# Side-chain replacements in a nanobody against an ASCH domain-containing protein

This site on an ASCH domain-containing protein posed a mixed chemical problem. Basic side chains lay alongside small nonpolar patches and exposed backbone, so a binder had to accommodate charge, hydrocarbon surface and hydrogen-bonding groups together. All structures and binding effects described here were computed, not measured.

Target sequence: MIYKAISLKQPWANLVASGKKAIETRKWKTNYRGDLVICSSKKPDIHPAGYALCIAELYHIEPMKKNHERHACIKVYPGAYSWFLKNIRPISPIIPVKGQLGIFDLKL

Starting nanobody (VHH): QVQLQESGGGLVQPGSSLRLSCAASGFEDDDVVMHWVRQAPGKGPEWVSSINYEGDDTNYATSVKGRFSISRDNPSKTLYLQMNSLRPEDSAVYYCARYDLSFIGGRTIFKFYRGQGTQVTVSS

The two are predicted to dock like this:
């Protein structure tokens, strides 16, 4: 099965997988909406690093606002877009993966 | 000491309903997505349903959509699964599950934690 995927540095990948971080932030946006496999980057080496952790549905993107900070787990910064996530489904056991920049294709 | 304790399973006939409960305790942060996962004999685990902390993002596997309803009561730290129109293929051990994110003894802990499970058997 081929999925769209995105890499996050830890500890933010863990926060998405747990459901605490319902907003990812980036300085870029996409027209893609749908499922994203959330992968942890290999750096920093915070467990688990280099794994597919969960699937989340990207359903909305807008410029980041101050009231997004709680669910984004980060303060507003210049040029940020909030990527709204829902429908968190666990990948258990977690799967070793090689991450890439941006949104990439991942076979699981 | 973290705990997830499932209850409410049993032996029922097809078409019956059951309500599962899961009591959570000992977690430092309850603001997480909670899941129901089931496992039938000889099969791998199957995700059934999830609910976010606010309760406004609920999701179901295709095989149970329209028959099962997930809910949670945050003050009592209890997760529920209302299972209607039960079928023999729903027979499984049902687990509630969540991630445990902690930093203990200088180590980051990331664990998909589940309870001991409750058996649901649907049989004529």
């Amino acid at each position: 099965m081929i999925y769209k995927a995105i890499s996050l540095k830890q500890p933010w990948a863990n926060l998405v997988a747990s459901g605490k971080k319902a907003i990812e932030t980036r300085k870029w946006k996409t027209n893609y909406r749908g499922d994203l496999v959330i992968c942890s980057s290999k750096k920093p080496d915070i467990h688990p690093a280099g794994y597919a952790l969960c699937i989340a549905e990207l359903y909305h993107i807008e410029p980041m606002k101050k009231n997004h900070e709680r669910h984004a787990c980060i303060k507003v910064y210049p040029g940020a877009y909030s990527w709204f996530l829902k429908n968190i489904r666990p990948i258990s056991p977690i799967i070793p993966v090689k991450g890439q920049l941006g949104i990439f294709d991942l076979k699981l | 000491q973290v705990q997830l304790q499932e209850s409410g399973g049993g032996l029922v006939q097809p078409g019956s309903s059951l309500r599962l409960s899961c009591a959570a305790s000992g977690f430092e942060d309850d603001d997480v997505v909670m899941h129901w996962v089931r496992q039938a004999p000889g099969k791998g685990p199957e995700w059934v349903s999830s609910i976010n902390y606010e309760g406004d993002d609920t999701n179901y596997a295709t095989s149970v959509k329209g028959r099962f309803s997930i809910s949670r009561d945050n003050p009592s730290k209890t997760l529920y699964l209302q299972m209607n129109s039960l079928r023999p293929e729903d027979s499984a051990v049902y687990y509630c599950a969540r991630y445990d994110l902690s930093f203990i003894g200088g180590r980051t802990i990331f664990k998909f934690y589940r309870g001991q499970g409750t058996q649901v058997t649907v049989s004529s």

Numbering is sequential along each chain and follows no antibody scheme. Every replacement was made in the nanobody, and each variant was compared with the baseline, the best design up to that point.

1. D29Q and D57Q neutralized two aspartates. Asp29 in CDR1 had formed a salt bridge with target Lys20, while Asp57 in CDR2 had rested against target Lys86 and hydrogen-bonded to the Asn87 backbone. Predicted affinity decreased sharply, and the starting design was kept. Gln29 hydrogen-bonded to Lys20, Gln57 only grazed the target, and the nanobody shifted, breaking its Asp31 salt bridge to target Arg70. Removing two negative charges beside lysines probably loosened the interface.

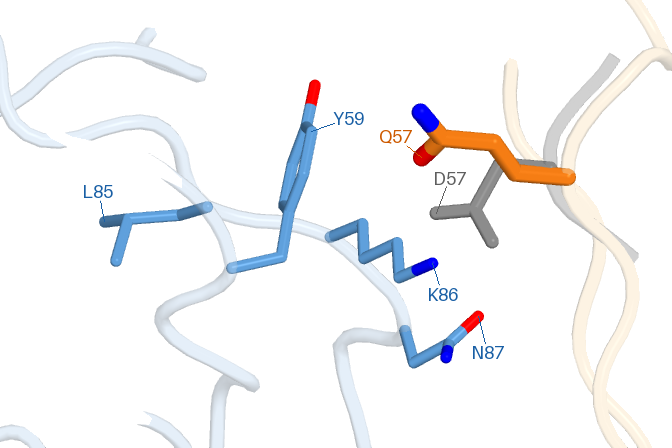
D57Q is shown with target Tyr59, Leu85, Lys86 and Asn87, with the old side chain gray, the new one orange and the target residues blue. In every panel, a dashed line is a polar contact in that particular model; the text goes by what most predictions agree on, which may be fewer bonds.

2. D31E lengthened the CDR1 acid paired with target Arg70, and F110L replaced a CDR3 ring lying against target Asn14, Ala17 and Pro48. Computed binding went up, and this variant became the baseline. Glu31 kept the salt bridge, Leu110 met target Asn14, Pro48 and Leu53, and nanobody Tyr99 gained a hydrogen bond to the target Ile91 backbone. The longer acid may have reached Arg70 more comfortably, although neither replacement was tested alone.

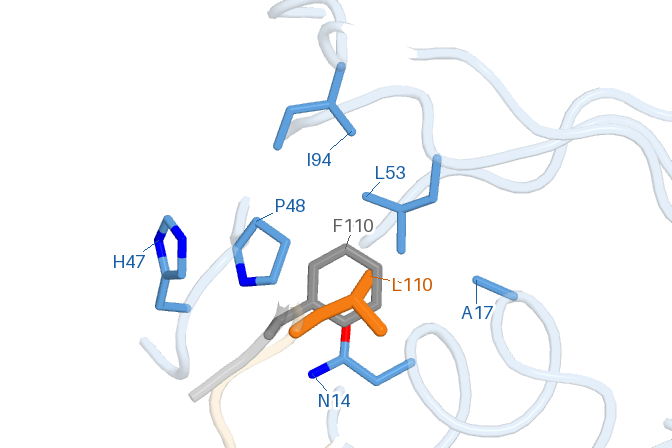
F110L is shown among target Asn14, Ala17, Pro48 and Leu53.

3. G55E added an acid at a CDR2 position with no lasting target contact, while L110F replaced the leucine touching target Asn14, Pro48 and Leu53. Predicted affinity was essentially unchanged, so the baseline stayed. Glu55 found no partner. Phe110 added target Ala17 and nanobody Thr108 reached target Ile46, but the Tyr99 bond to Ile91 disappeared. The patch around position 110 appeared to accept either hydrophobic side chain.

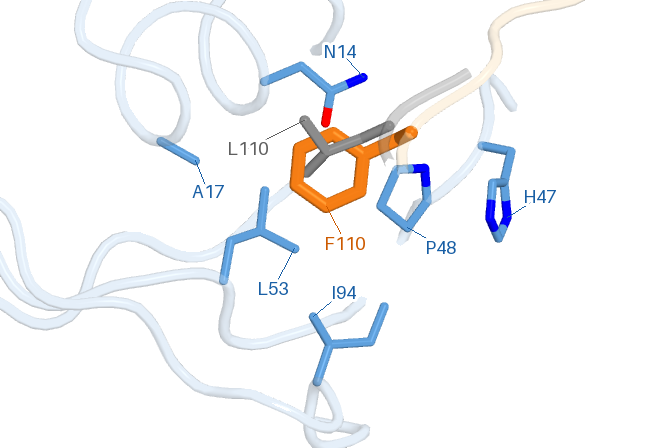
L110F appears with target Asn14, Ala17, Pro48 and Leu53.

4. L101V shortened a CDR3 residue that had touched target Asn14, Leu15 and Ser18, and L110F again replaced the leucine beside target Pro48 and Leu53. Computed binding held about level, and neither replacement was retained. Val101 lost Leu15, Phe110 gained Ala17, and nanobody Thr108 met target Ile46. These small packing differences may have been unimportant or may have cancelled.

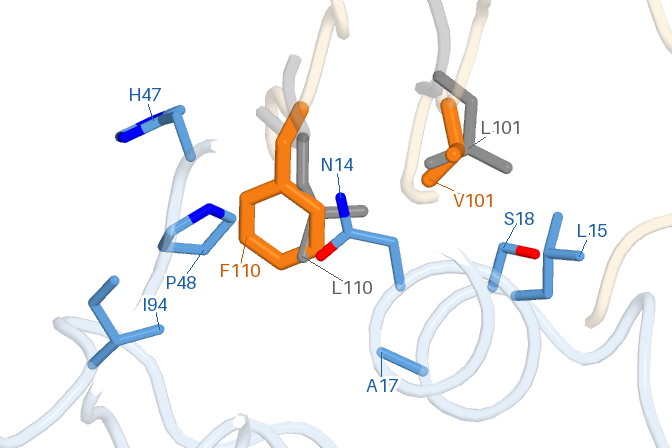
L110F and L101V are shown near target Asn14, Leu15, Ala17, Ser18 and Pro48.

5. E31P removed the acid paired with target Arg70. Y99F took the hydroxyl from a CDR3 tyrosine that had covered target Ala17, Ser18 and Pro90 and hydrogen-bonded to the Leu53 and Ile91 backbone. The pair was expected to reduce affinity and was dropped. Pro31 leaned on target Lys20 but made no salt bridge, while Phe99 kept the ring contacts without either hydrogen bond. Packing apparently did not make up for the lost polar interactions.

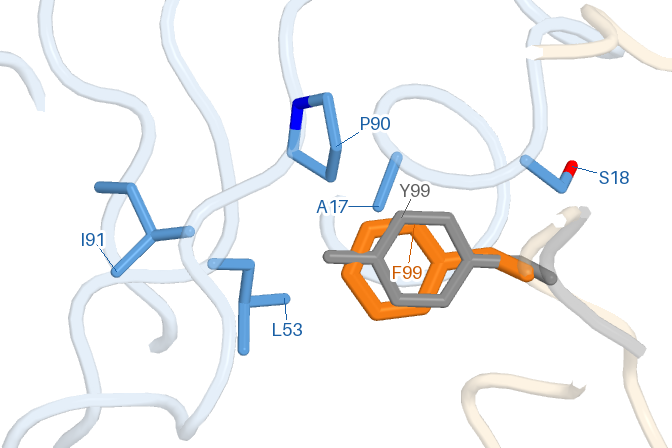
Y99F is drawn with target Ala17, Ser18, Leu53, Pro90 and Ile91.

6. D57N neutralized the aspartate at target Lys86 and Asn87, and L110S put a small polar residue where leucine had met target Asn14, Pro48 and Leu53. Computed binding went down steeply, leaving the baseline in place. The nanobody could not be positioned reliably, so its new contacts were unknown. Losing a charge and a hydrophobic contact together plausibly weakened two separate parts of the interface.

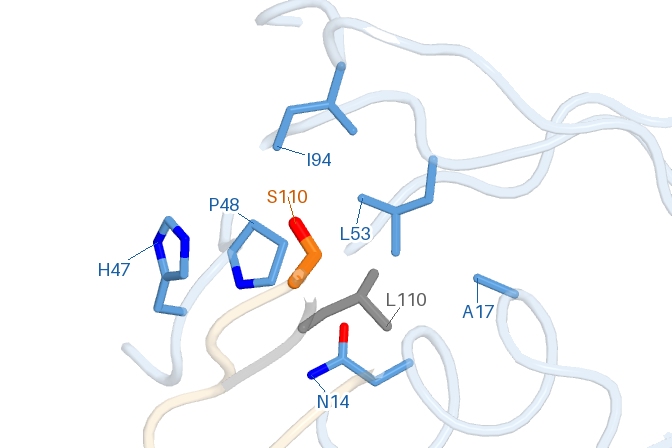
L110S is overlaid on the baseline pose beside target Asn14, Ala17, Pro48 and Leu53.

7. D29E extended the acid paired with target Lys20, while F112N replaced a CDR3 ring resting on target Pro90 and Ser92. A large decrease in predicted affinity followed, and the variant was set aside. Glu29 preserved the salt bridge. Asn112 hydrogen-bonded to Ser92 but left Pro90, and nanobody Tyr99 and Leu110 lost their respective contacts with target Ile91 and Leu53. Loss of the ring over proline seemed the likelier cause, though a cost from Glu29 could not be excluded.

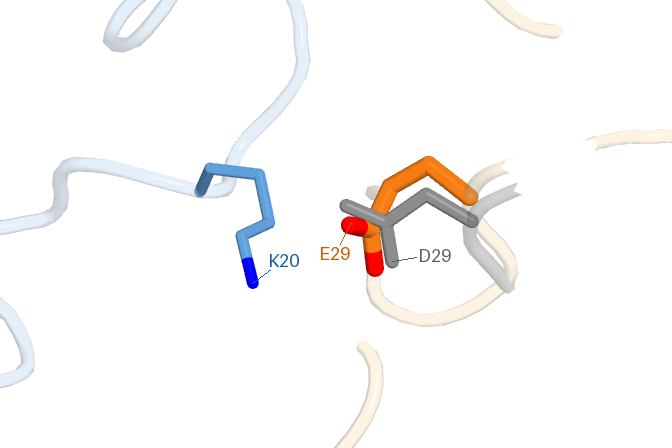
D29E is shown beside target Lys20.

8. D57T and N59L altered two CDR2 residues, of which Asp57 had engaged target Lys86 and Asn87, and Asn59 had lain against Asn87. The combination was expected to reduce affinity greatly and was not kept. No dependable model of the complex emerged. Branched, less polar side chains may have been a poor match for this polar stretch of the target.

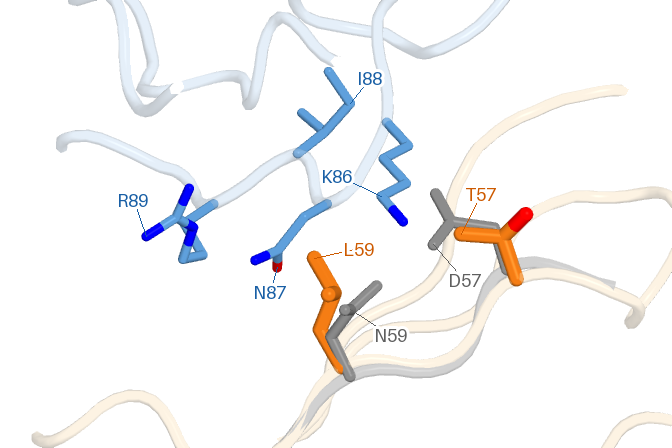
D57T and N59L are superimposed on the baseline pose near target Lys86, Asn87, Ile88 and Arg89.

9. E31Y exchanged the acid facing target Arg70 for an aromatic residue, and L110F replaced the leucine on target Asn14, Pro48 and Leu53. Predicted affinity decreased, and the baseline stood. Tyr31 lay against target Lys20 and hydrogen-bonded to Arg70 and His71, while Phe110 traded Leu53 for Ala17. Since L110F had been tolerated in variants 3 and 4, the result suggested that neutral hydrogen bonds were a weaker substitute for the salt bridge.

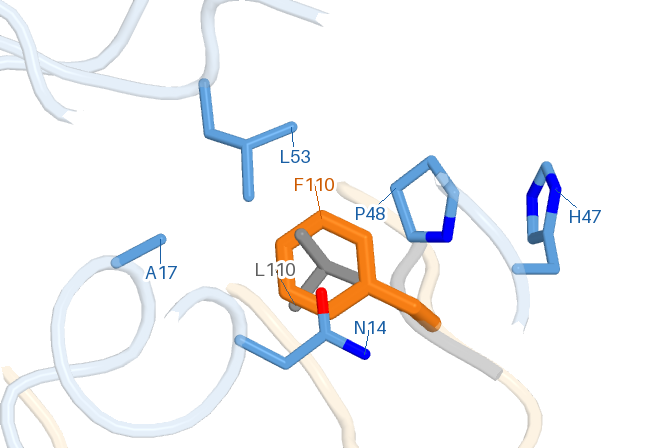
L110F is drawn with target Asn14, Ala17, His47, Pro48 and Leu53.

10. T58I changed a CDR2 threonine that had no persistent target contact, alongside L110F at the leucine touching target Asn14, Pro48 and Leu53. Predicted affinity increased, and both replacements joined Glu31 in the baseline. Phe110 held those three contacts and added Ala17, while Ile58 made none. Nanobody Val33 lost target Ile88, and Tyr99 lost its bond to Ile91. The contacts did not readily explain the gain, though Ile58 might have steadied neighboring Asp57 and Asn59.

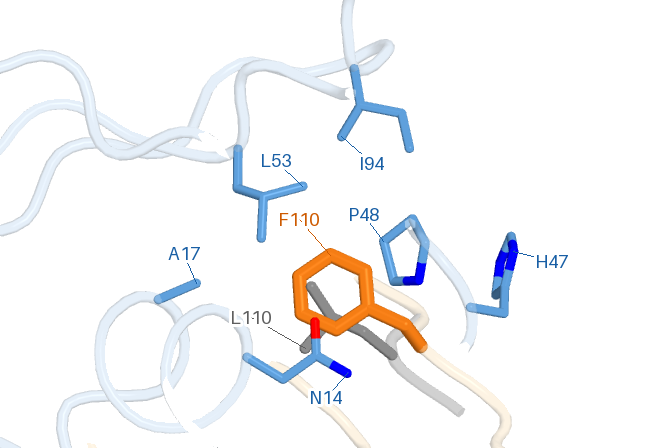
L110F is shown against target Asn14, Ala17, Pro48, Leu53 and Ile94.

11. D29S removed the acid paired with target Lys20, and Y99R replaced the ring on target Ala17, Ser18 and Pro90. Computed binding went down markedly, so both were discarded. Ser29 scarcely reached Lys20. Arg99 kept Ala17 and hydrogen-bonded to the target Ile91 backbone but gave up Ser18 and Pro90. Besides costing contacts, both replacements made the nanobody more positive, which probably suited this basic site poorly.

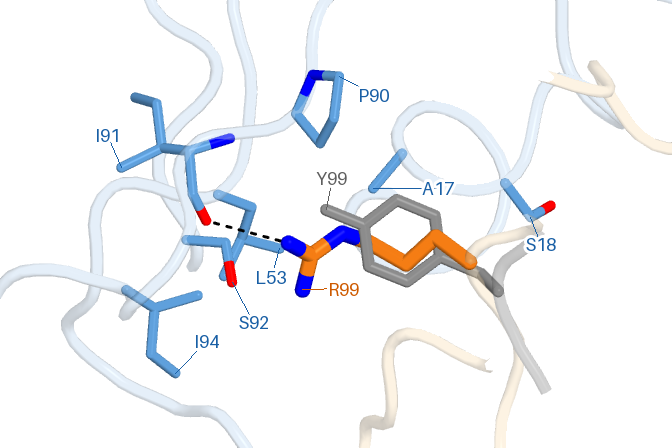
Y99R appears among target Ala17, Ser18, Leu53, Pro90 and Ile91.

12. D57P replaced the aspartate at target Lys86 and Asn87, while F110H changed the ring contacting target Asn14, Ala17, Pro48 and Leu53. This variant was expected to reduce affinity severely, and the baseline was retained. Its placement on the target was too uncertain to assign contacts. Proline removed the charge and may have distorted CDR2, and histidine offered a more polar ring to a largely nonpolar patch.

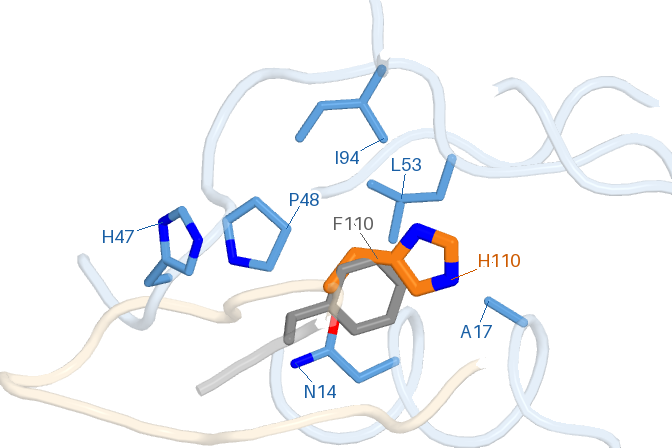
F110H is laid over the baseline pose with target Asn14, Ala17, Pro48 and Leu53.

13. F103K placed a charge at a CDR3 position without a regular target partner, and F110Y added a hydroxyl to the ring on target Asn14, Ala17, Pro48 and Leu53. Predicted affinity hardly moved, and the variant was not adopted. Lys103 remained unengaged, while Tyr110 kept only Asn14 and Pro48. Nanobody Tyr99 lost target Pro90, and Leu101 lost Asn14. A bulky residue at 110 seemingly sufficed even with less extensive packing.

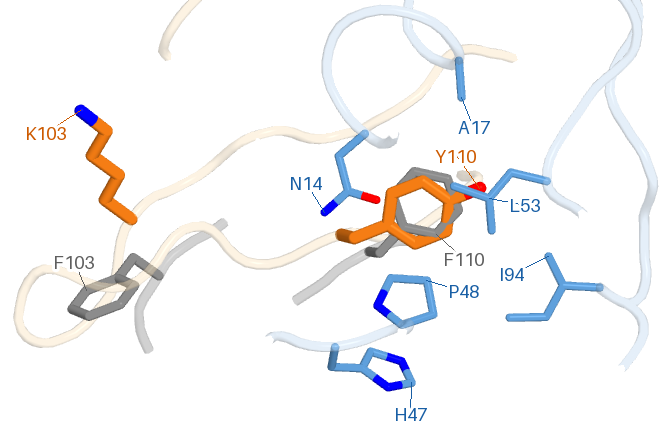
F110Y and F103K are shown with target Asn14, Ala17, Pro48 and Leu53.

14. V33L enlarged a CDR1 residue that had touched target Gly19 and shared a backbone hydrogen bond with Ser18. Y99F removed the hydroxyl from the ring on target Ala17, Ser18 and Pro90. Computed binding fell far below that of the baseline, which was kept. Leu33 retained its interactions and added packing against target Ser18 and Ile88, whereas Phe99 lost Pro90. These modest changes left the size of the drop unexplained, although leucine may have crowded the ring.

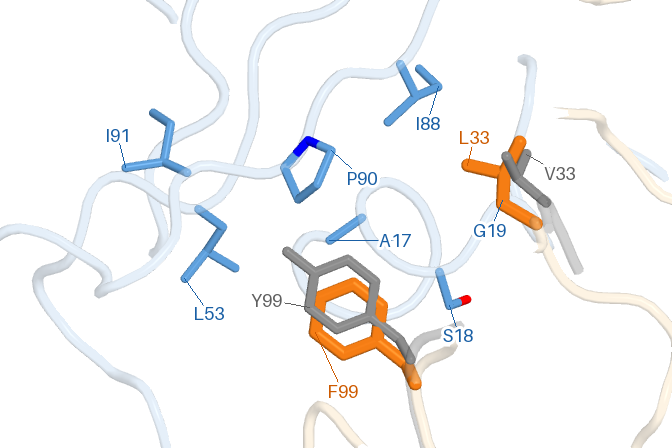
Y99F and V33L are drawn near target Ala17, Ser18, Gly19, Ile88 and Pro90.

15. S50F and N59H introduced two rings into CDR2, where Ser50 had just brushed target Ile88 and Asn59 had contacted target Asn87. Predicted affinity decreased greatly, and neither was carried forward. No trustworthy binding arrangement was obtained. A steric clash was plausible, since phenylalanine needs much more room than serine, but the two effects were not separated.

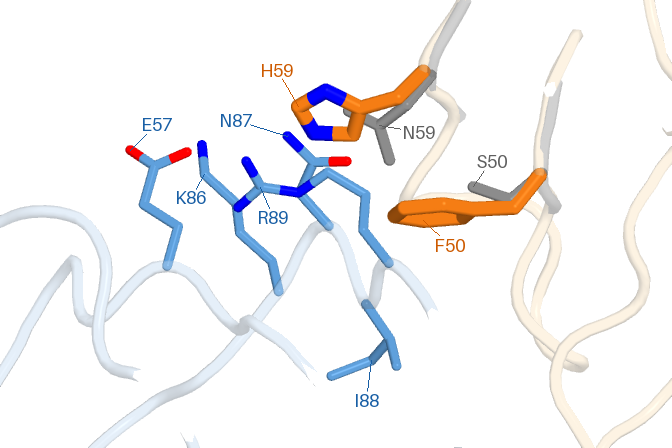
N59H and S50F are overlaid on the baseline pose beside target Lys86, Asn87, Ile88 and Arg89.

16. L101V trimmed the leucine touching target Asn14 and Ser18, and K111R exchanged a CDR3 lysine that had no stable target contact. The pair was expected to enhance affinity and entered the baseline. Val101 only skimmed Asn14 and Ser18, and Arg111 found no steady partner, so their contacts did not account for the gain. An effect on CDR3 conformation was possible, especially as L101V had brought no evident benefit in the different setting of variant 4.

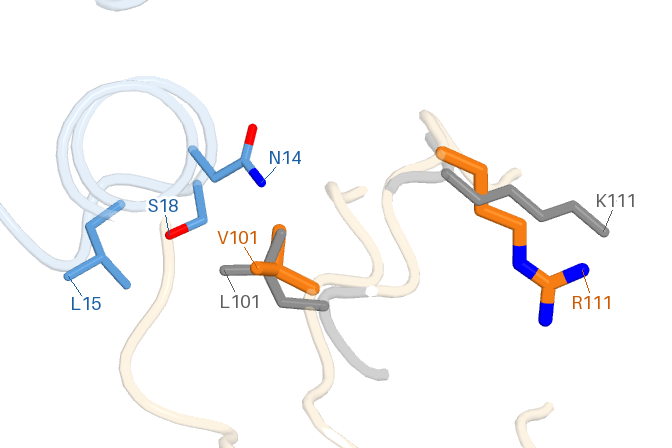
L101V and K111R are shown with target Asn14, Leu15 and Ser18.

Variant 16 was the best design overall, with predicted affinity far above that of the start. It carried D31E, T58I, L101V and K111R, and position 110 had returned to phenylalanine.

Final nanobody: QVQLQESGGGLVQPGSSLRLSCAASGFEDDEVVMHWVRQAPGKGPEWVSSINYEGDDINYATSVKGRFSISRDNPSKTLYLQMNSLRPEDSAVYYCARYDVSFIGGRTIFRFYRGQGTQVTVSS

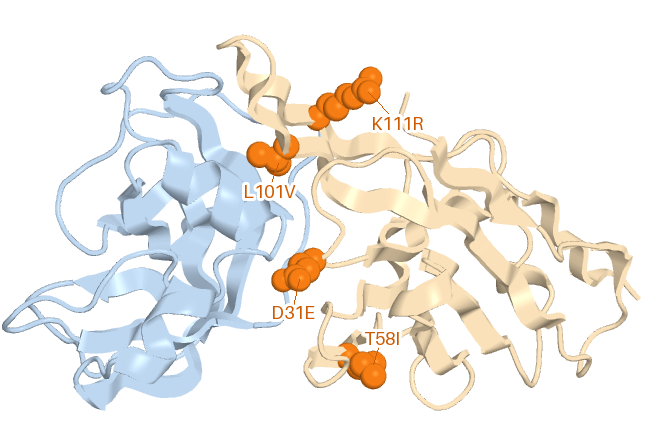
The whole final complex is shown with the target pale blue, the nanobody pale orange and the side chains that differ from the start as orange spheres.

Because replacements came in pairs, the preferences of single positions remained inferences. The predictions favored acids at nanobody positions 29, 31 and 57, facing target Lys20, Arg70 and Lys86. In the confidently modelled final complex, Glu31 bridged both Lys20 and Arg70. Every variant that removed one of these acids lowered predicted affinity, whereas the one adding an unpaired acid at 55 gained nothing.

For the nonpolar patches, the predictions favored nanobody Tyr99, with its ring on target Ala17, Ser18 and Pro90 and a hydrogen bond to the Leu53 backbone, together with Phe112 over Pro90. Position 110 accepted phenylalanine, leucine or tyrosine. Framework Trp47 also covered target Arg89 and Pro90 but was never varied.

The models also favored keeping nanobody Val33, Ser50 and Asn59 compact, and avoiding serine or histidine at 110, asparagine at 112, and arginine or phenylalanine at 99. Gains in computed binding came with modest replacements that preserved the charge pairs and the hydrophobic contacts, several of them at positions with little or no direct contact with the target.